A binder to this site on a putative restriction endonuclease domain-containing protein from a candidate division KSB1 bacterium faces mixed chemistry. Hydrophobic side chains need covering, while neighbouring acids, lysines and backbone groups need polar partners or water.

Target: MAPDLAIEILSPSASFDKVMEKVEEYLPAGVKIVWLIISSTREVLACKPEGKHSVRDVLTAPELLPGFALPVQDIFAGVEAAPVSQ

The starting antibody Fv, numbered sequentially along each chain: VH: EVQLVESGGGLVKPGGSLKLSCAASGFTISDYHMSWVRQSPEKRLEWVATIGKRTSYKYYPDSVKGRFTISRDNAKNTLYLQMSSLRSDDTAIYYCTRNKGSSTAFDYWGQGTILTVSS VL: DIVVTQSPKFMSTSAGDRVSITCKARQDIYDSLNWYQQKPGQSPKLLIYRASTRHTGVPDRFTGSGSGTDFTLTISSVQSEDVADYFCQQSDTPPLTFGAGTKLELK

A model of the two together, with the target as the first chain:
Amino acid sequence: MAPDLAIEILSPSASFDKVMEKVEEYLPAGVKIVWLIISSTREVLACKPEGKHSVRDVLTAPELLPGFALPVQDIFAGVEAAPVSQ
Amino acid sequence: EVQLVESGGGLVKPGGSLKLSCAASGFTISDYHMSWVRQSPEKRLEWVATIGKRTSYKYYPDSVKGRFTISRDNAKNTLYLQMSSLRSDDTAIYYCTRNKGSSTAFDYWGQGTILTVSS
Amino acid sequence: DIVVTQSPKFMSTSAGDRVSITCKARQDIYDSLNWYQQKPGQSPKLLIYRASTRHTGVPDRFTGSGSGTDFTLTISSVQSEDVADYFCQQSDTPPLTFGAGTKLELK
Repeated sequence: MAPDLAIEILSPSASFDKVMEKVEEYLPAGVKIVWLIISSTREVLACKPEGKHSVRDVLTAPELLPGFALPVQDIFAGVEAAPVSQ
Repeated sequence: EVQLVESGGGLVKPGGSLKLSCAASGFTISDYHMSWVRQSPEKRLEWVATIGKRTSYKYYPDSVKGRFTISRDNAKNTLYLQMSSLRSDDTAIYYCTRNKGSSTAFDYWGQGTILTVSS
Repeated sequence: DIVVTQSPKFMSTSAGDRVSITCKARQDIYDSLNWYQQKPGQSPKLLIYRASTRHTGVPDRFTGSGSGTDFTLTISSVQSEDVADYFCQQSDTPPLTFGAGTKLELK
């Protein structure tokens, strides 16, 4: 039984291929909303069967969590961007 | 044997539109992420679009976002690239490519189709 | 955008020589670096993916190495059929980006 909402926190080492892998795993399995927390770009990719949207300001899911609102900057408090080598 | 055959290139004026096709054989297109990559006259390679194998999610660089649309017809085993608002710097050879498994390496490339955007 | 910089731009060598081409990313891309060969008049072909894994059918003389920001493609004994342009490509962060290429010629 697939959950209604899946939240995946991607490590800084996770590549774009990992983003695609998770979307292709969860949505065909019947998950209604996938939130991919992408620390390297400090955004959340909100993915649904009908499409995806990058969220950088306030994260909501009115169809599943009425009234829920989480500032994206609060998700990344204390989380560093991917390391930059010289 | 895996084959990708592009078609639909040609000469177009700036602001014009054109749709490229890529006929795939030797594999089922819906089992793979598929991409378009272009090569400028200066031989620079640029990723243009990717479509997700099951979700059909579409990914683009900012240079083409809003102007190009990748799509596919699984029944015809064919990949497409719809291009609009074409500019002279869109002039290139356009390659249909298959993504390798879980990586964004392009393991099969067609022979390419040429788009020229010129007044 | 993650810029990847190839060097050298041109290389002239003799058959049987060992040659190395470098690709440097502006930031850590871990092992998300691929190499392609493009012979004159042909489309690119995948040589190496994930920094060091040889694609099917690629001769053993082609070796990929490196991680993080510094990557190398080595050809241990250049053959005449290796005359081509070589490109690196990062797959860590979109947009996916290619190096400017290295042209390998025989003397």

All structures and binding outcomes here are computed predictions, with nothing measured experimentally. Each round is compared with the baseline, the best design so far.

Problem: What does mutating VL Y to Q at position 30, in CDR-L1, do?

Solution: Predicted binding is reduced. Tyrosine rests against target P12 and S13, whereas glutamine hydrogen-bonds to the S13 backbone. That bond apparently cannot replace the ring's packing, and tyrosine stays.

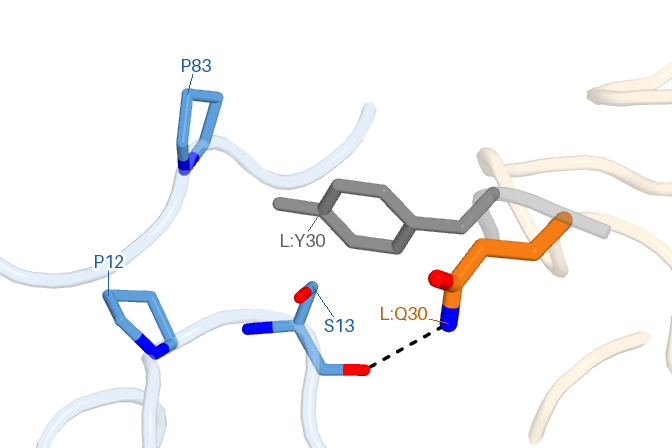
VL Y to Q at position 30 near target P12 and S13, with the old side chain gray, the new orange and the target blue. Only one of the repeated predictions is pictured each time, with dashes for its possible hydrogen bonds; some don't hold up in repeat predictions, and the text doesn't count them.

Problem: How does VL D to K at position 92, in CDR-L3, fare?

Solution: Predicted binding is improved, making this the baseline. Lysine keeps aspartate's backbone hydrogen bond with target F16, touches A14 and bonds to the backbones of P12 and A14. VL S91 also gains a backbone bond with F16. The loop's carbonyl oxygens probably suit an amine better than an acid.

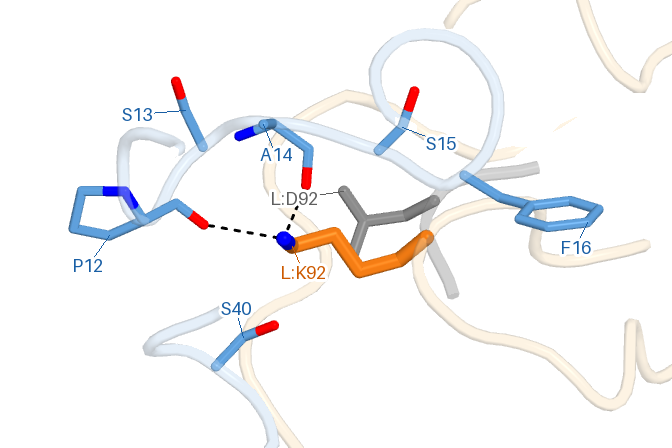
VL D to K at position 92, with target P12, A14 and F16.

Problem: With VL K92 present, what comes of VL Y to Q at position 30?

Solution: The variant is predicted to bind more weakly and is dropped. Glutamine touches target S13 but loses P12. VL K92 gains a bond to the S13 backbone, while VL S91 loses its bond with F16. Both attempts suggest that covering the proline matters.

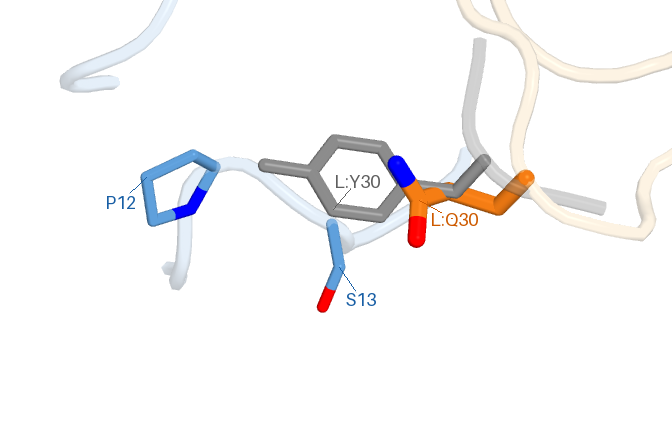
VL Y to Q at position 30, beside target P12 and S13.

Problem: What about VH Y to N at position 57, in CDR-H2?

Solution: It scores below the baseline. Tyrosine lies against target V23, L27, C47, K48, G51 and K52, bonding to the K48 and G51 backbones. Asparagine only grazes V23, E24 and L27, and VH T55 loses contact with V23 and L27. It seems too short and polar for this patch.

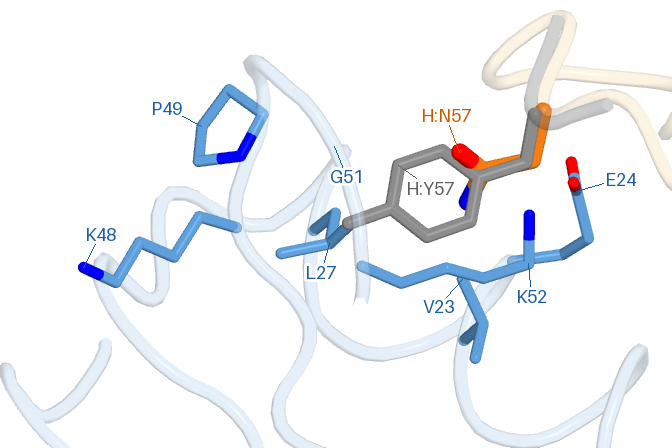
VH Y to N at position 57, among target V23, L27, G51 and K52.

Problem: What follows from VH Y to K at position 59?

Solution: Predicted binding is sharply reduced. This CDR-H2 tyrosine sits against target F16, M20 and K52, and the lysine variant cannot be placed reliably. Replacing a ring with a positive charge beside hydrophobic residues and another lysine is a plausible cause.

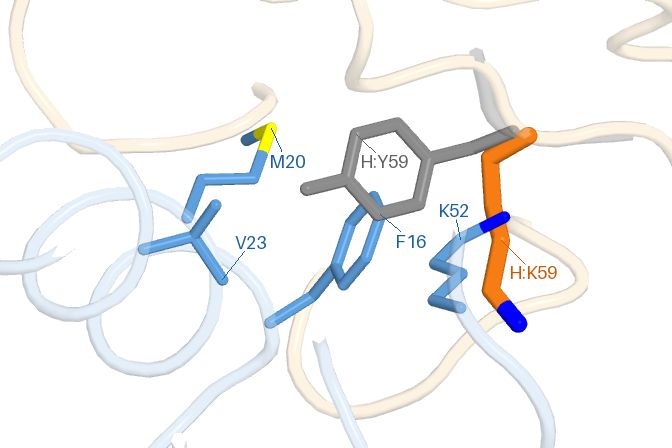
VH Y to K at position 59, overlaid on the baseline pose with target F16, M20 and K52.

Problem: How does VH S to W at position 103, in CDR-H3, turn out?

Solution: It scores far below the baseline. Serine only brushes target D17, and tryptophan leaves the binding orientation uncertain. The large ring may not fit.

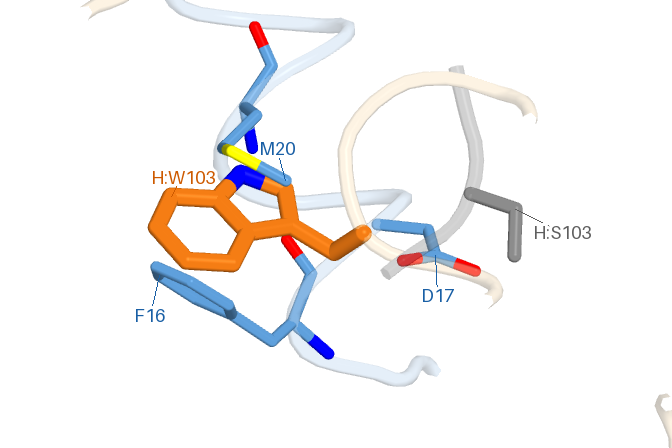
VH S to W at position 103, overlaid on the baseline pose with target F16, D17 and M20.

Problem: What happens with VH K to Y at position 53 plus VL S to T at position 91?

Solution: The pair is predicted to bind more tightly, and both mutations carry forward. In CDR-H2, tyrosine contacts target E24 as lysine did. In CDR-L3, threonine keeps the backbone bond with F16. VH R54 gains a bond to the E24 backbone, but neither mutation can be credited alone.

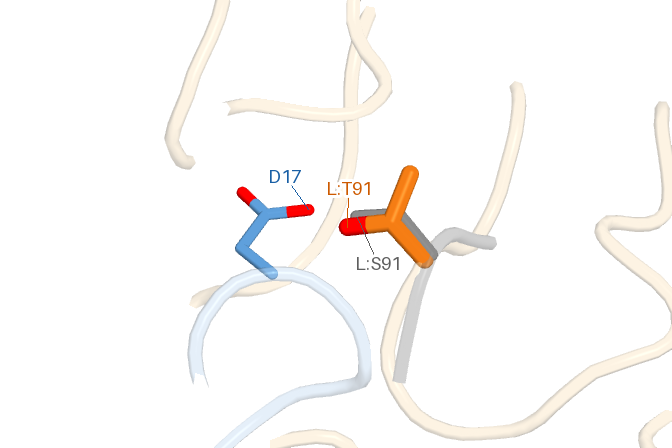
VL S to T at position 91, near target D17.

Problem: What is the effect of VH Y to W at position 53?

Solution: Predicted binding is essentially unchanged, so tyrosine remains. Either ring leans on target E24. VH R54 loses its recently gained bond, suggesting that this bond is not decisive.

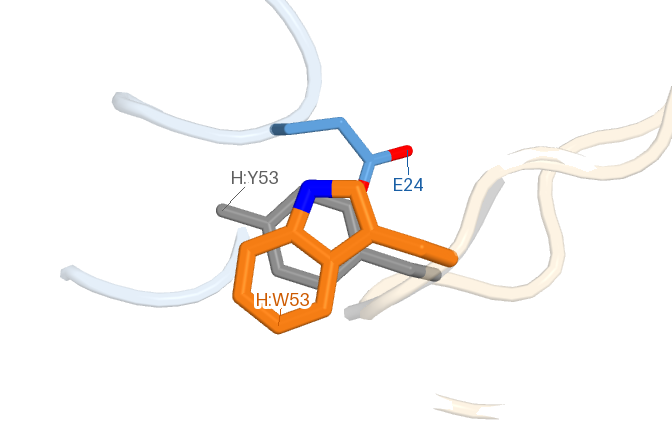
VH Y to W at position 53, beside target E24.

Problem: And VH S to A at position 102, in CDR-H3?

Solution: It scores about level with the baseline and is not kept. Both residues merely skim target D17 and M20, so the hydroxyl probably contributes little.

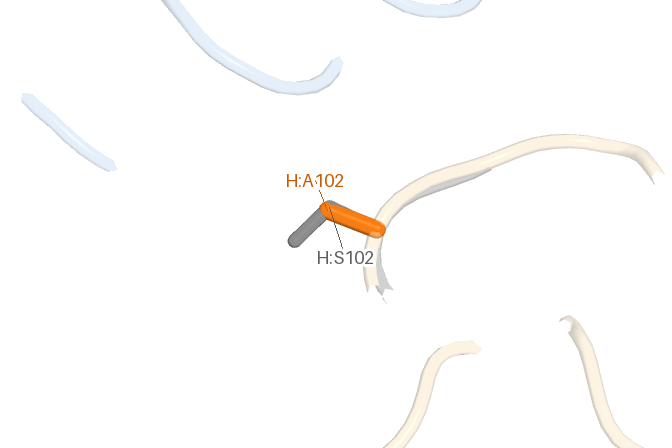
VH S to A at position 102, with no target residue close enough to draw.

Problem: What results from VH T to W at position 104 with VL S to N at position 32?

Solution: Predicted binding is greatly reduced. In CDR-H3, threonine contacts target F16 and M20 and bonds to D17 through both backbone and side chain. Tryptophan touches all three but keeps only the backbone bond. In CDR-L1, asparagine sits closer against target S15, while elsewhere VL L96 loses F16. The missing hydroxyl may matter, though the mutations are not separated.

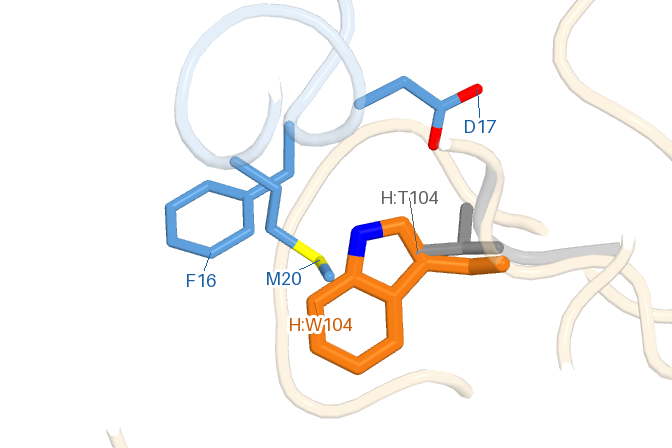
VH T to W at position 104, with target F16, D17 and M20.

Problem: How does VH Y to M at position 57 compare?

Solution: It scores above the baseline and replaces it. Methionine retains target V23, G51 and K52, giving up tyrosine's other contacts and hydrogen bonds. The contacts alone do not explain the gain, although a flexible hydrophobic chain may fit more comfortably.

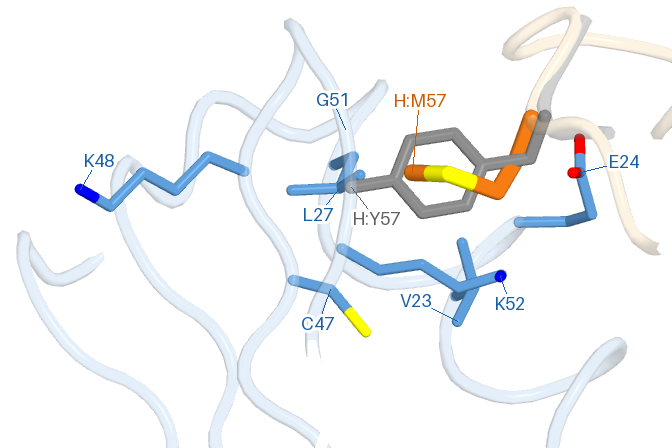
VH Y to M at position 57, near target V23, G51 and K52.

Problem: What does VL P to K at position 94 do?

Solution: The variant is predicted to bind much more weakly. Proline nestles against target F16, while lysine yields no dependable model of the complex. Proline may both shape CDR-L3 and provide a nonpolar surface for the ring.

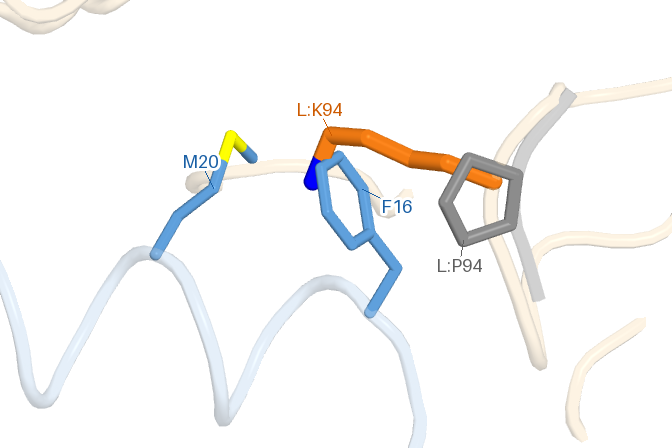
VL P to K at position 94, overlaid on the baseline pose with target F16 and M20.

Problem: What comes of VH S to H at position 103?

Solution: Predicted binding holds roughly steady, and serine stays. Histidine turns glancing contact with target D17 and M20 into a hydrogen bond to D17. That bond may only repay the cost of displacing water.

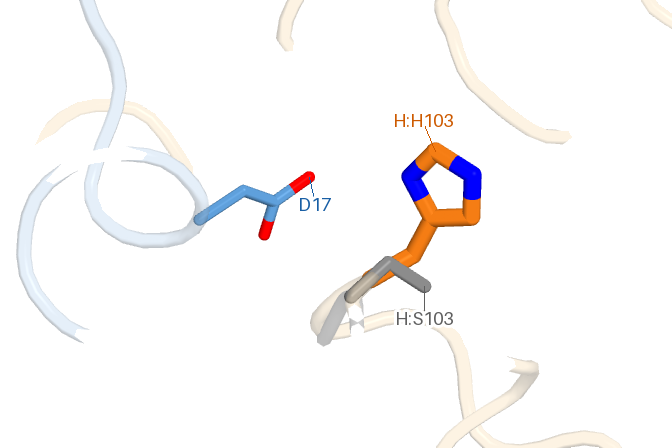
VH S to H at position 103, beside target D17.

Problem: What about VH G to P at position 52 with VH S to W at position 103?

Solution: The pair scores far below the baseline. Proline, in CDR-H2, presses on target E24 and tryptophan on D17, both previously just grazed. VH T104 gains packing with D17 and VL K92 with A14, but VH Y53 loses E24, VH T55 loses V23 and VH T104 loses M20. Tryptophan's earlier result makes it a suspect, while proline's share is unknown.

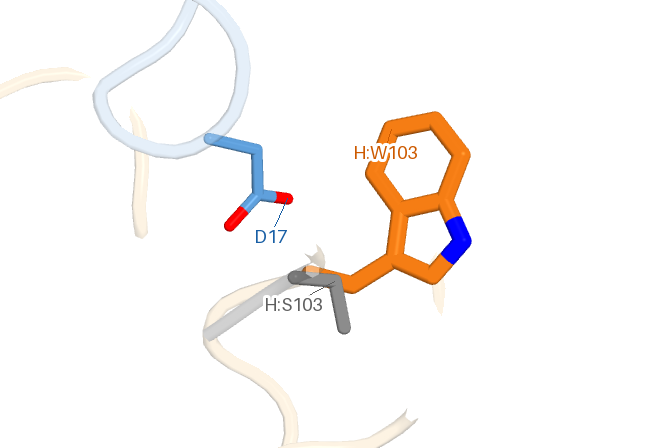
VH S to W at position 103, next to target D17.

Problem: How do VH K to Y at position 58 and VL K to R at position 92 fare together?

Solution: Predicted binding is strongly reduced. The CDR-H2 tyrosine preserves the backbone bond to target K52, and arginine keeps lysine's bonds while adding one to the target S13 backbone. These contacts explain neither the drop nor which mutation causes it.

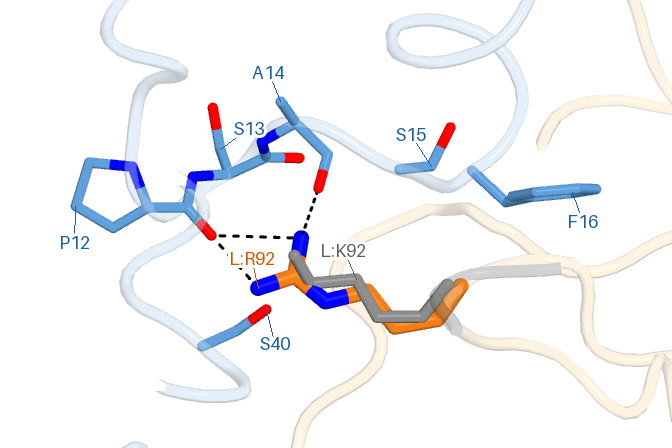
VL K to R at position 92, with target P12, S13, A14 and F16.

Problem: What is the effect of VH M to E at position 57?

Solution: It is predicted to bind far more weakly. Glutamate keeps target V23, reaches L27 and forms a salt bridge with K52, but loses methionine's packing on G51 and K52. As with asparagine, a polar end seems poorly suited to this hydrophobic patch.

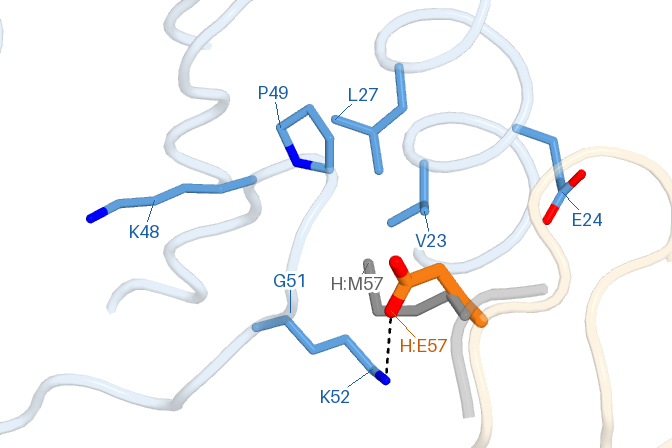
VH M to E at position 57, with target V23, L27 and K52.

The best design comes from round 11 and carries VH Y53 and M57 with VL T91 and K92. It scores far above the start, with a confidently predicted interface.

Final design: VH: EVQLVESGGGLVKPGGSLKLSCAASGFTISDYHMSWVRQSPEKRLEWVATIGYRTSMKYYPDSVKGRFTISRDNAKNTLYLQMSSLRSDDTAIYYCTRNKGSSTAFDYWGQGTILTVSS VL: DIVVTQSPKFMSTSAGDRVSITCKARQDIYDSLNWYQQKPGQSPKLLIYRASTRHTGVPDRFTGSGSGTDFTLTISSVQSEDVADYFCQQTKTPPLTFGAGTKLELK

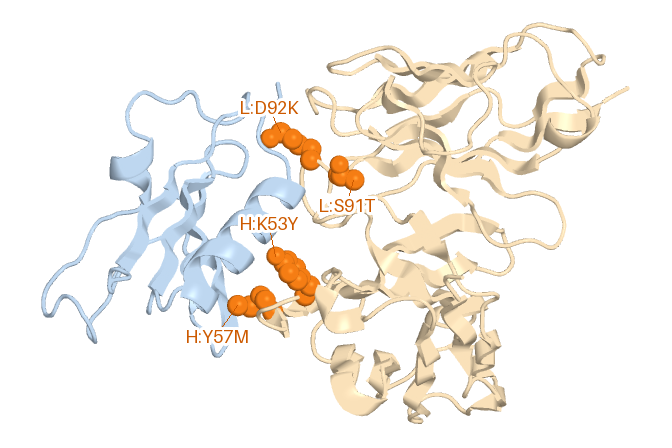
The final complex, with the target pale blue, the binder pale orange and mutated side chains as orange spheres.

The predictions favor nonpolar cover for target F16 and M20, supplied by VH Y59 and T104 and, on F16, VL P94 and L96. VH T104 also offers a hydroxyl to target D17, while VH H33, Y53, R54 and T55 surround target E24. They favor a hydrophobic residue at VH 57, with methionine the best tried, a ring at VL 30 over target P12, and lysine at VL 92 to bond with the target loop's backbone.

They argue against asparagine or glutamate at VH 57, lysine at VH 59 or VL 94, and tryptophan at VH 103. An added hydrogen bond or salt bridge does not by itself improve predicted binding, especially where it displaces nonpolar packing.